# Minibinder variants against an Actinomycetota carboxymuconolactone decarboxylase-like domain-containing protein

Target sequence: MTPENETVPDRPGDADQHAPDARRRRGLEKMSEVYGWEMSDGPGIHFAHTADQLFAEVWTREGLSVRDRRLLLLGALAAGGQVDVAEIQAGAALGNGELTPEQLEEIALFLCYYVGWPLGTKMNMMFGQVIKNHRKSQR

Starting minibinder, 64 residues: GFSQKALDLVVEFIREQVKSANEDEVAVLKWIFVKEFGDEPDENGDDEDTLRAKFNRFRDIILV

The two are predicted to dock like this:
Amino acid sequence: MTPENETVPDRPGDADQHAPDARRRRGLEKMSEVYGWEMSDGPGIHFAHTADQLFAEVWTREGLSVRDRRLLLLGALAAGGQVDVAEIQAGAALGNGELTPEQLEEIALFLCYYVGWPLGTKMNMMFGQVIKNHRKSQR
Amino acid sequence: GFSQKALDLVVEFIREQVKSANEDEVAVLKWIFVKEFGDEPDENGDDEDTLRAKFNRFRDIILV
């Protein structure tokens, strides 16, 4: 049960930021920024934690940029063998201008030494396809 | 695996979720969906409600 609170704000920005619908909007907006897509709302408790907490409250923190967090995420996904999920992140990084194709190549080489050559090589092969798709979309 | 009709429905779900995705992005998302769910047992094939449930799980996988 949500605690009772007043929804009449002294300052619109502060009240909007903490209201449940404002939090969902903030989460969806940050999610859209991170992926470079226009993201629709969705159902379910897992999605609610993703939108209302992960994106609305963690990805939105100022201490690290979106790019910084994406680099950490690429490393974590590579170490977990989640190359397919990492492909989405690499595509977003190129599309948003956070990373260049050359920087993806640097990332793959670096990861070979830390997550091992089989996984690092899979990341490199995936980055190759992402770079190819990115260059095609820029014609 | 998925029938072409099922894959067409998955593409519709992708475009509903990510309205601004271009053709290459949709293709990547479809490929990942097929890879994640194409080997799940399904005695009745994939009707629309079953595909939607798989898509919601897919969405939860890719949004990290």

The site combined a target loop, running from Gly36 to Pro43, with helical surfaces carrying target Met31, Tyr35, Phe47, Asp84, Glu87 and Ile88. Binder residues 16 to 20 lay along that loop, helix 2 crossed target Trp37 and Ile88, and helix 3 and the C-terminal tail reached target Phe47 and Tyr35. The structures and binding effects described here, however believable, were all computed rather than measured.

Each candidate was made from the parent sequence, meaning the best design up to that point. Residues belong to the binder unless marked as the target's.

## Helical contacts and the C-terminal tail

The first candidate combined p.Gln17His, p.Arg59Asp and p.Asp60Thr, and it ranked lower than the starting design. Gln17 had hydrogen-bonded to target Ser40, while Arg59 and Asp60 had rested against target Phe47 and His46, respectively. The variant could not be placed reliably, so the loss could not be traced to one substitution.

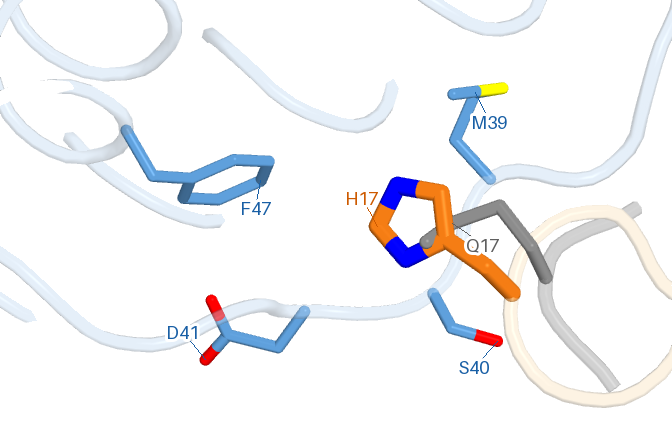
The p.Gln17His substitution near target Met39, Ser40 and Asp41, with the old side chain gray, the new one orange and target residues blue. In every panel, a dashed line is a polar contact in that particular model; the text counts only contacts that most of the models share.

On its own, p.Ile32Ala was inferior by the score. Ile32 had reached from helix 2 to target Asp84 and Ile88. Alanine was probably too short to cover that surface, although no dependable model of the complex emerged to confirm this.

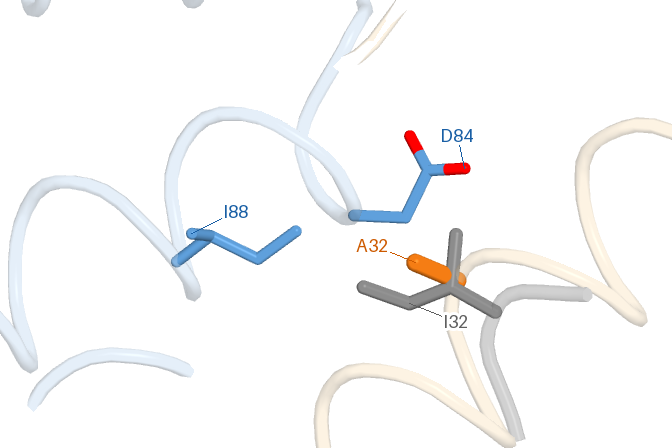
The p.Ile32Ala substitution beside target Asp84 and Ile88.

With p.Val64Trp, the design ranked far lower. The terminal valine had nestled against target Leu73 and Val85, its backbone hydrogen-bonded to target Tyr35. The new binding mode was uncertain, but a bulky indole plausibly did not fit a space suited to valine.

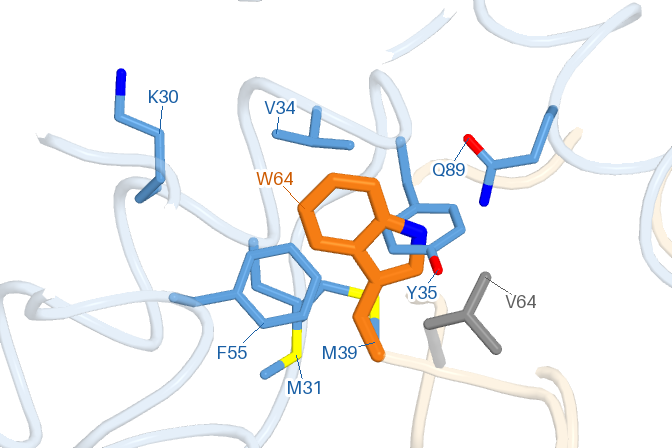
The p.Val64Trp variant laid onto the parent's pose, near target Met31, Tyr35 and Phe55.

A candidate carrying p.Lys19Arg, p.Asp24Ala and p.Ile62Gln ranked lower and yielded no trustworthy complex. Arginine could in principle have kept the backbone bond between Lys19 and target Glu38. Likelier costs were removal of the Asp24 salt bridge to target Lys136, or a polar amide where Ile62 had met target Ile88.

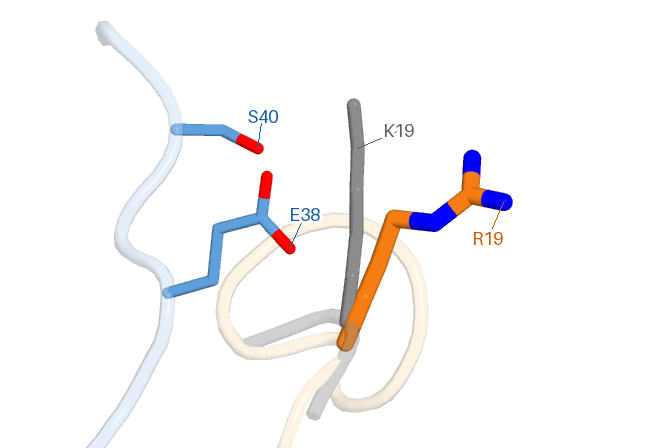
The p.Lys19Arg substitution overlaid on the parent's pose, with target Glu38 and Ser40.

Together, p.Glu16Leu, p.Glu25Gly and p.Leu63Glu were far inferior by the score. Glu16 had bonded through its backbone to target Ser40, Glu25 had contacted target Trp37, and Leu63 had sat among target Met31, Tyr35, Met39 and Phe47. Burying a carboxylate in that nonpolar pocket would be costly, but the variant's placement was unresolved and any of the substitutions could have contributed.

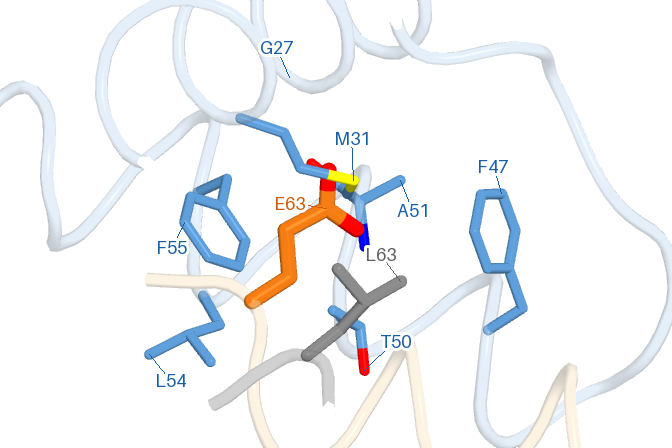
The p.Leu63Glu substitution overlaid on the parent's pose, among target Met31, Phe47, Thr50 and Leu54.

## Around target Trp37 and the acidic patch

The single substitution p.Glu25Gln ranked higher and entered the parent sequence. Glutamate had leaned on and hydrogen-bonded to target Trp37, whereas glutamine only grazed target Gly36 and Trp37. Ile32 gained contact with target Glu87, but Ser20, Val28 and Trp31 lost contacts. These changes did not explain the gain, which may have come from removing a negative charge.

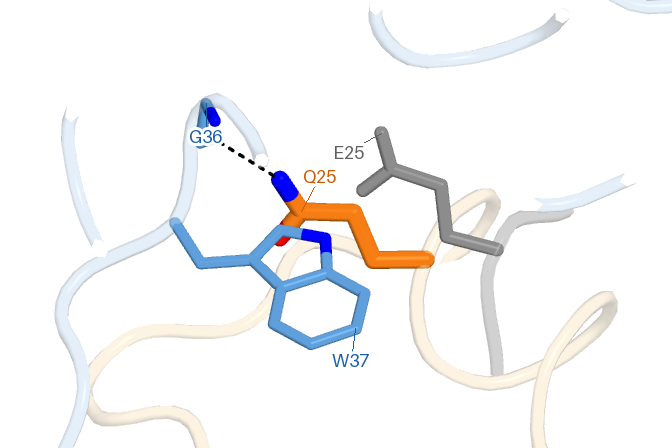
The p.Glu25Gln substitution next to target Gly36 and Trp37.

Adding p.Gln17Lys, p.Lys35Gln and p.Val64Phe gave a candidate that ranked far lower, with no credible bound arrangement. Glutamine could not reproduce the Lys35 salt bridge to target Asp84, and lysine replaced an amide that had bonded to target Ser40. Crowding by an aromatic ring at position 64 would fit the earlier tryptophan result, though it was not isolated here.

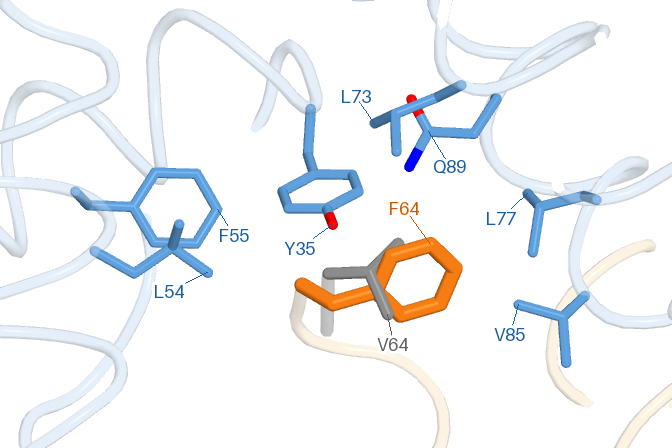
The p.Val64Phe substitution among target Tyr35, Leu73 and Val85.

The p.Val18Met candidate was far superior by the score and became the parent sequence. Both side chains lay against target Trp37, but the neighbouring contacts changed. Gln17 and Ser20 gained hydrogen bonds to the backbone of target Asp41 and Glu38, respectively, and Ala21 met target Trp37, while Ile32 left target Glu87. The longer, unbranched methionine may have let the whole binder loop settle better.

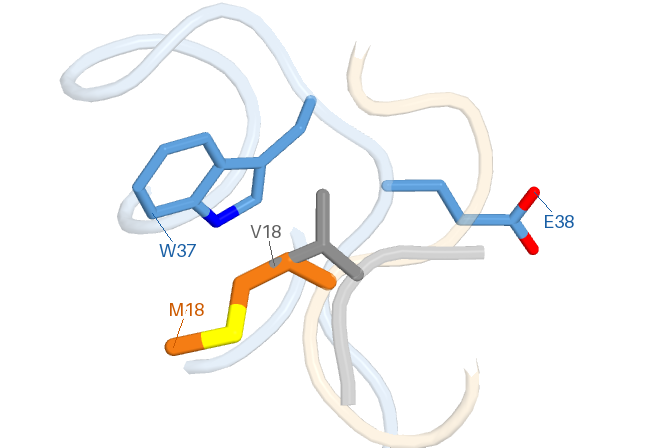
The p.Val18Met substitution beside target Trp37 and Glu38.

At the same position, p.Met18Phe ranked about level and was not kept. Phenylalanine touched target Met39 as well as Trp37, but Gln17 lost its bond to target Asp41 and Leu63 its contact with target Met31. Either large nonpolar side chain seemed to suit the position.

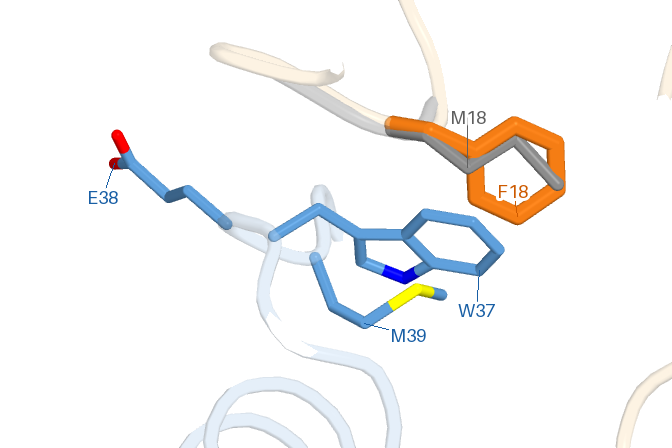
The p.Met18Phe substitution with target Trp37, Glu38 and Met39.

The combination of p.Asn22Thr, p.Trp31Arg and p.Arg59Leu ranked higher, and all three were carried forward. Arg31 formed a salt bridge with target Glu87, where the parent's tryptophan had no stable partner. Leu59 stayed against target Phe47 while giving up arginine's hydrogen bond to target Pro43, which Asn56 now touched. Position 22 made no lasting contact in either form. Charge pairing and a nonpolar neighbour for the aromatic ring were both plausible benefits, but they were not tested separately.

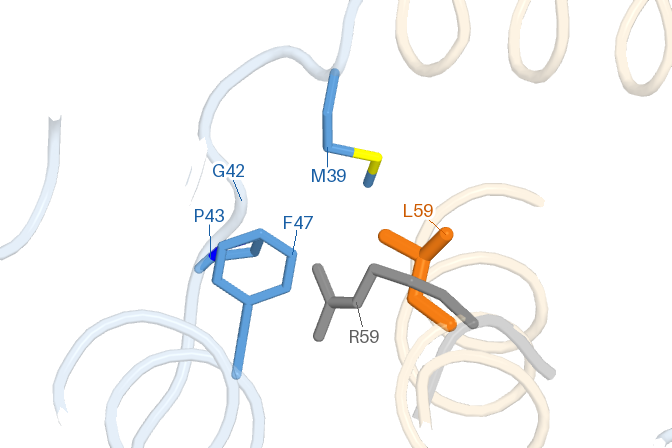
The p.Arg59Leu substitution near target Pro43 and Phe47.

With p.Lys5Glu, p.Met18Phe and p.Gln25Arg, the ranking hardly moved and the parent sequence stayed. Arg25 kept glutamine's contacts with target Tyr35 and Trp37 and extended to target Ile88 and Ala92. Phe18 again reached target Met39, which Gln17 no longer touched, and position 5 remained outside the interface. Additional contacts did not by themselves make a better design.

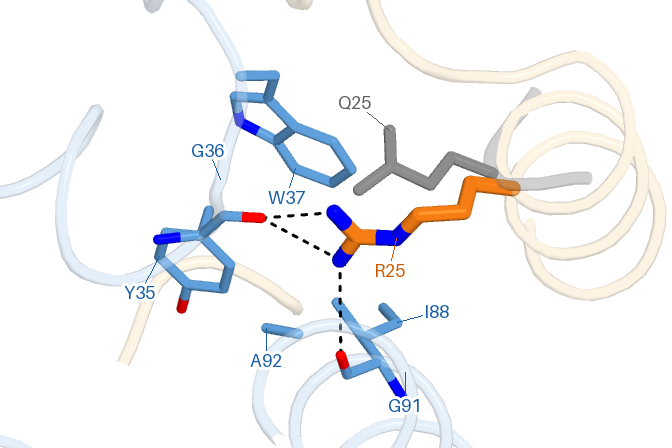
The p.Gln25Arg substitution among target Tyr35, Trp37, Ile88 and Ala92.

## The loop pairing and the surface around target Tyr35 and Phe47

A candidate with p.Glu16His, p.Met18Lys and p.Lys19His ranked far lower. None of the new residues held a steady contact, whereas their predecessors had engaged target Ser40, Trp37 and Glu38. Gln17 also lost its backbone pairing with target Ser40. A charge at nonpolar position 18 may have unseated the segment, although the histidines could have shared responsibility.

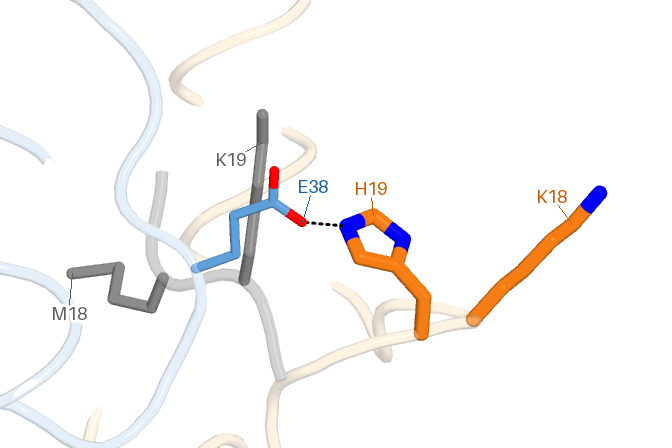
The p.Lys19His and p.Met18Lys substitutions near target Glu38, with the old binder laid onto the new pose.

The p.Ile62Leu candidate was far inferior by the score. Leucine retained the backbone bond to target Tyr35 but lay against target Tyr35 and Met39 instead of Ile88. The binder shifted, bringing Phe13 onto the target and breaking backbone bonds from Glu16 and Gln17 to target Ser40. Since the two side chains are isomers, shape appeared to matter here beyond hydrophobicity.

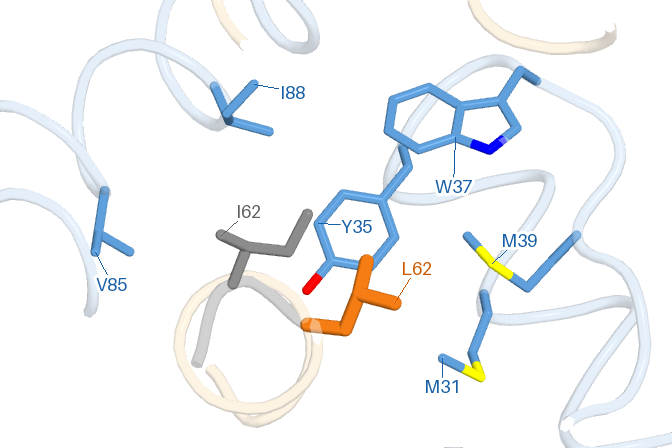
The p.Ile62Leu substitution among target Tyr35, Met39, Val85 and Ile88.

Combining p.Asp24Asn, p.Asn56Glu and p.Asp60Tyr left the rank essentially unchanged, and none was retained. Asn24 bonded to the backbone of target Asn133, Glu56 lost touch with target Pro43, and Tyr60 rested on target His46 as aspartate had. Ser20 and Leu63 also gave up contacts. The substituted positions were either tolerant or offset one another.

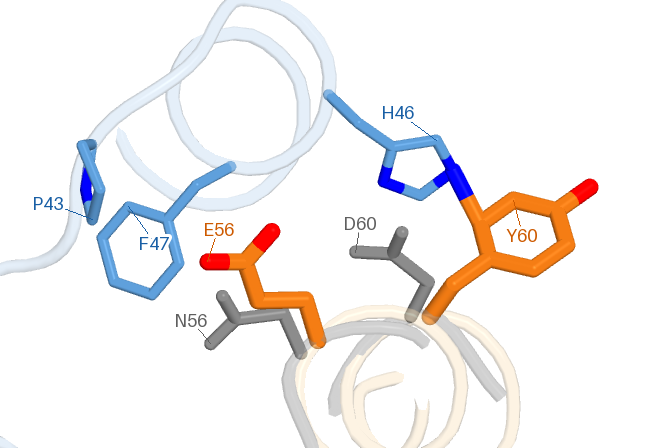
The p.Asp60Tyr and p.Asn56Glu substitutions beside target Pro43, His46 and Phe47.

Alone, p.Leu63Asn ranked far lower. Asparagine abandoned leucine's contacts with target Met31, Tyr35, Met39 and Phe47 and hydrogen-bonded to target Thr50. The binder moved, and Glu16 and Gln17 lost their bonds to target Ser40. Filling this nonpolar pocket apparently helped hold other parts of the interface in register.

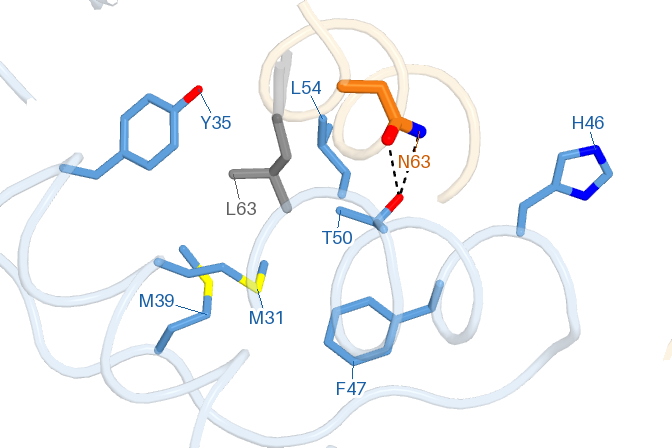
The p.Leu63Asn substitution with target Met31, Tyr35, Met39, Phe47 and Thr50.

The p.Asn56Gly candidate roughly tied with the parent sequence and was set aside. Glycine lost asparagine's contact with target Pro43, and no other contact changed, suggesting that this interaction contributed little.

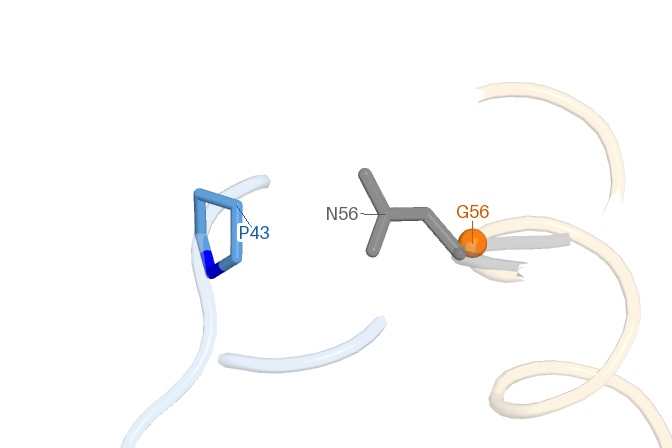
The p.Asn56Gly substitution beside target Pro43.

Introducing p.Ala21Glu, p.Asp60His and p.Ile62Tyr made the design far inferior by the score. The original residues had touched target Trp37, His46 and Ile88, respectively, and the variant could not be positioned with confidence. Given the leucine result, a large ring at position 62 was a reasonable but unproven suspect.

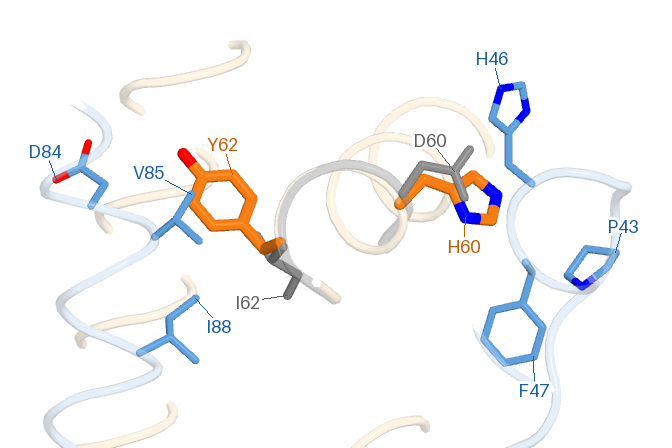
The p.Ile62Tyr and p.Asp60His substitutions near target His46, Phe47, Val85 and Ile88.

The candidate bearing p.Asp24Gly, p.Ile61Lys and p.Leu63Gln ranked lower. Positions 24 and 61 had at most glancing contacts before and after. Gln63 hydrogen-bonded to target Tyr35 and touched target Thr50, but lacked leucine's contacts with target Met31, Met39 and Phe47. A polar group again seemed a poor exchange for nonpolar packing, though glycine might also have weakened helix 2.

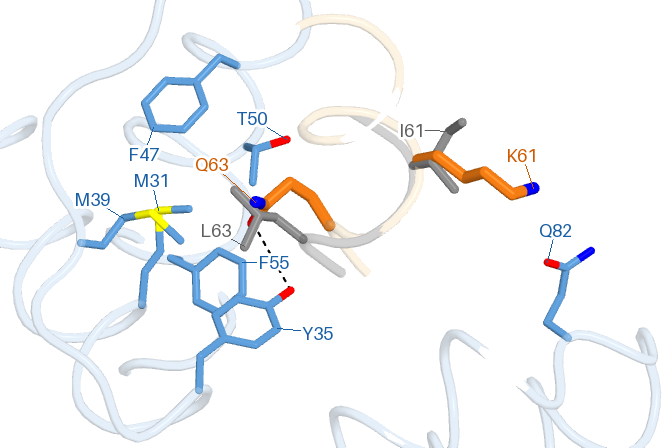
The p.Leu63Gln and p.Ile61Lys substitutions with target Tyr35, Phe47, Thr50 and Gln82.

With p.Gln17Met, the design ranked about the same, leaving the parent sequence in place. Methionine lost the side-chain hydrogen bonds to target Ser40 and Asp41 but lay along target Met39, Ser40 and Asp41 and preserved the backbone pairing. Packing may have compensated for the missing amide.

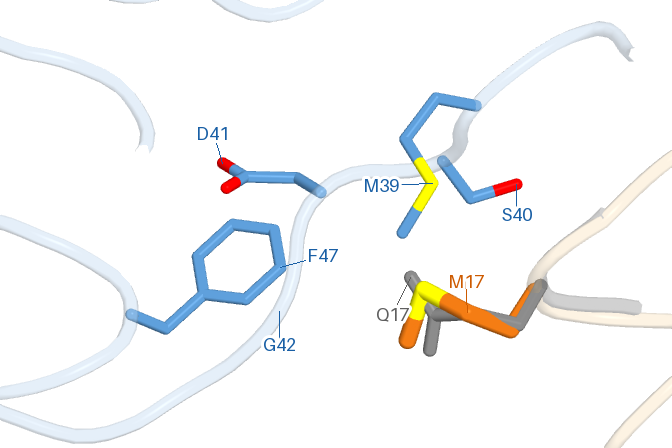
The p.Gln17Met substitution along target Met39, Ser40 and Asp41.

## The interface as a whole

The best design carried p.Val18Met, p.Asn22Thr, p.Glu25Gln, p.Trp31Arg and p.Arg59Leu. It ranked far higher than the start, and its interface was predicted with confidence.

Best sequence: GFSQKALDLVVEFIREQMKSATEDQVAVLKRIFVKEFGDEPDENGDDEDTLRAKFNRFLDIILV

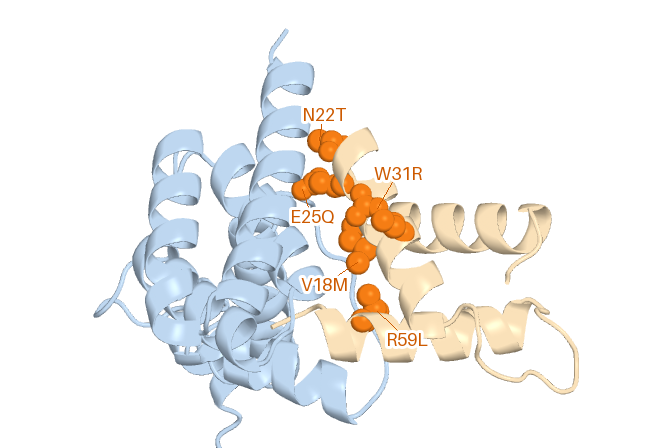
The whole final complex, with the target pale blue, the binder pale orange and side chains that differ from the start as orange spheres.

The predictions favored a closely fitted nonpolar C terminus: Ile62 against target Ile88, Leu63 in the pocket of target Met31, Tyr35, Met39 and Phe47, and a compact Val64 against target Leu73 and Val85. They also favored backbone hydrogen bonds from residues 16, 17 and 19 to target Ser40 and Glu38, supported by methionine or phenylalanine at position 18 against target Trp37.

On helix 2, the predictions preferred isoleucine to alanine at position 32 and glutamine to glutamate at position 25. The best design also paired Arg31 and Lys35 with target Glu87 and Asp84 and placed Leu59 on target Phe47, although these positions were only changed alongside others. Position 56 tolerated glycine, and position 17 tolerated methionine.

For predicted binding, the changes to avoid were aromatic bulk at position 64, polar or charged side chains at 63, even a change of branching at 62, and probably a charge at 18. New hydrogen bonds did not make up for lost nonpolar fit in the pocket.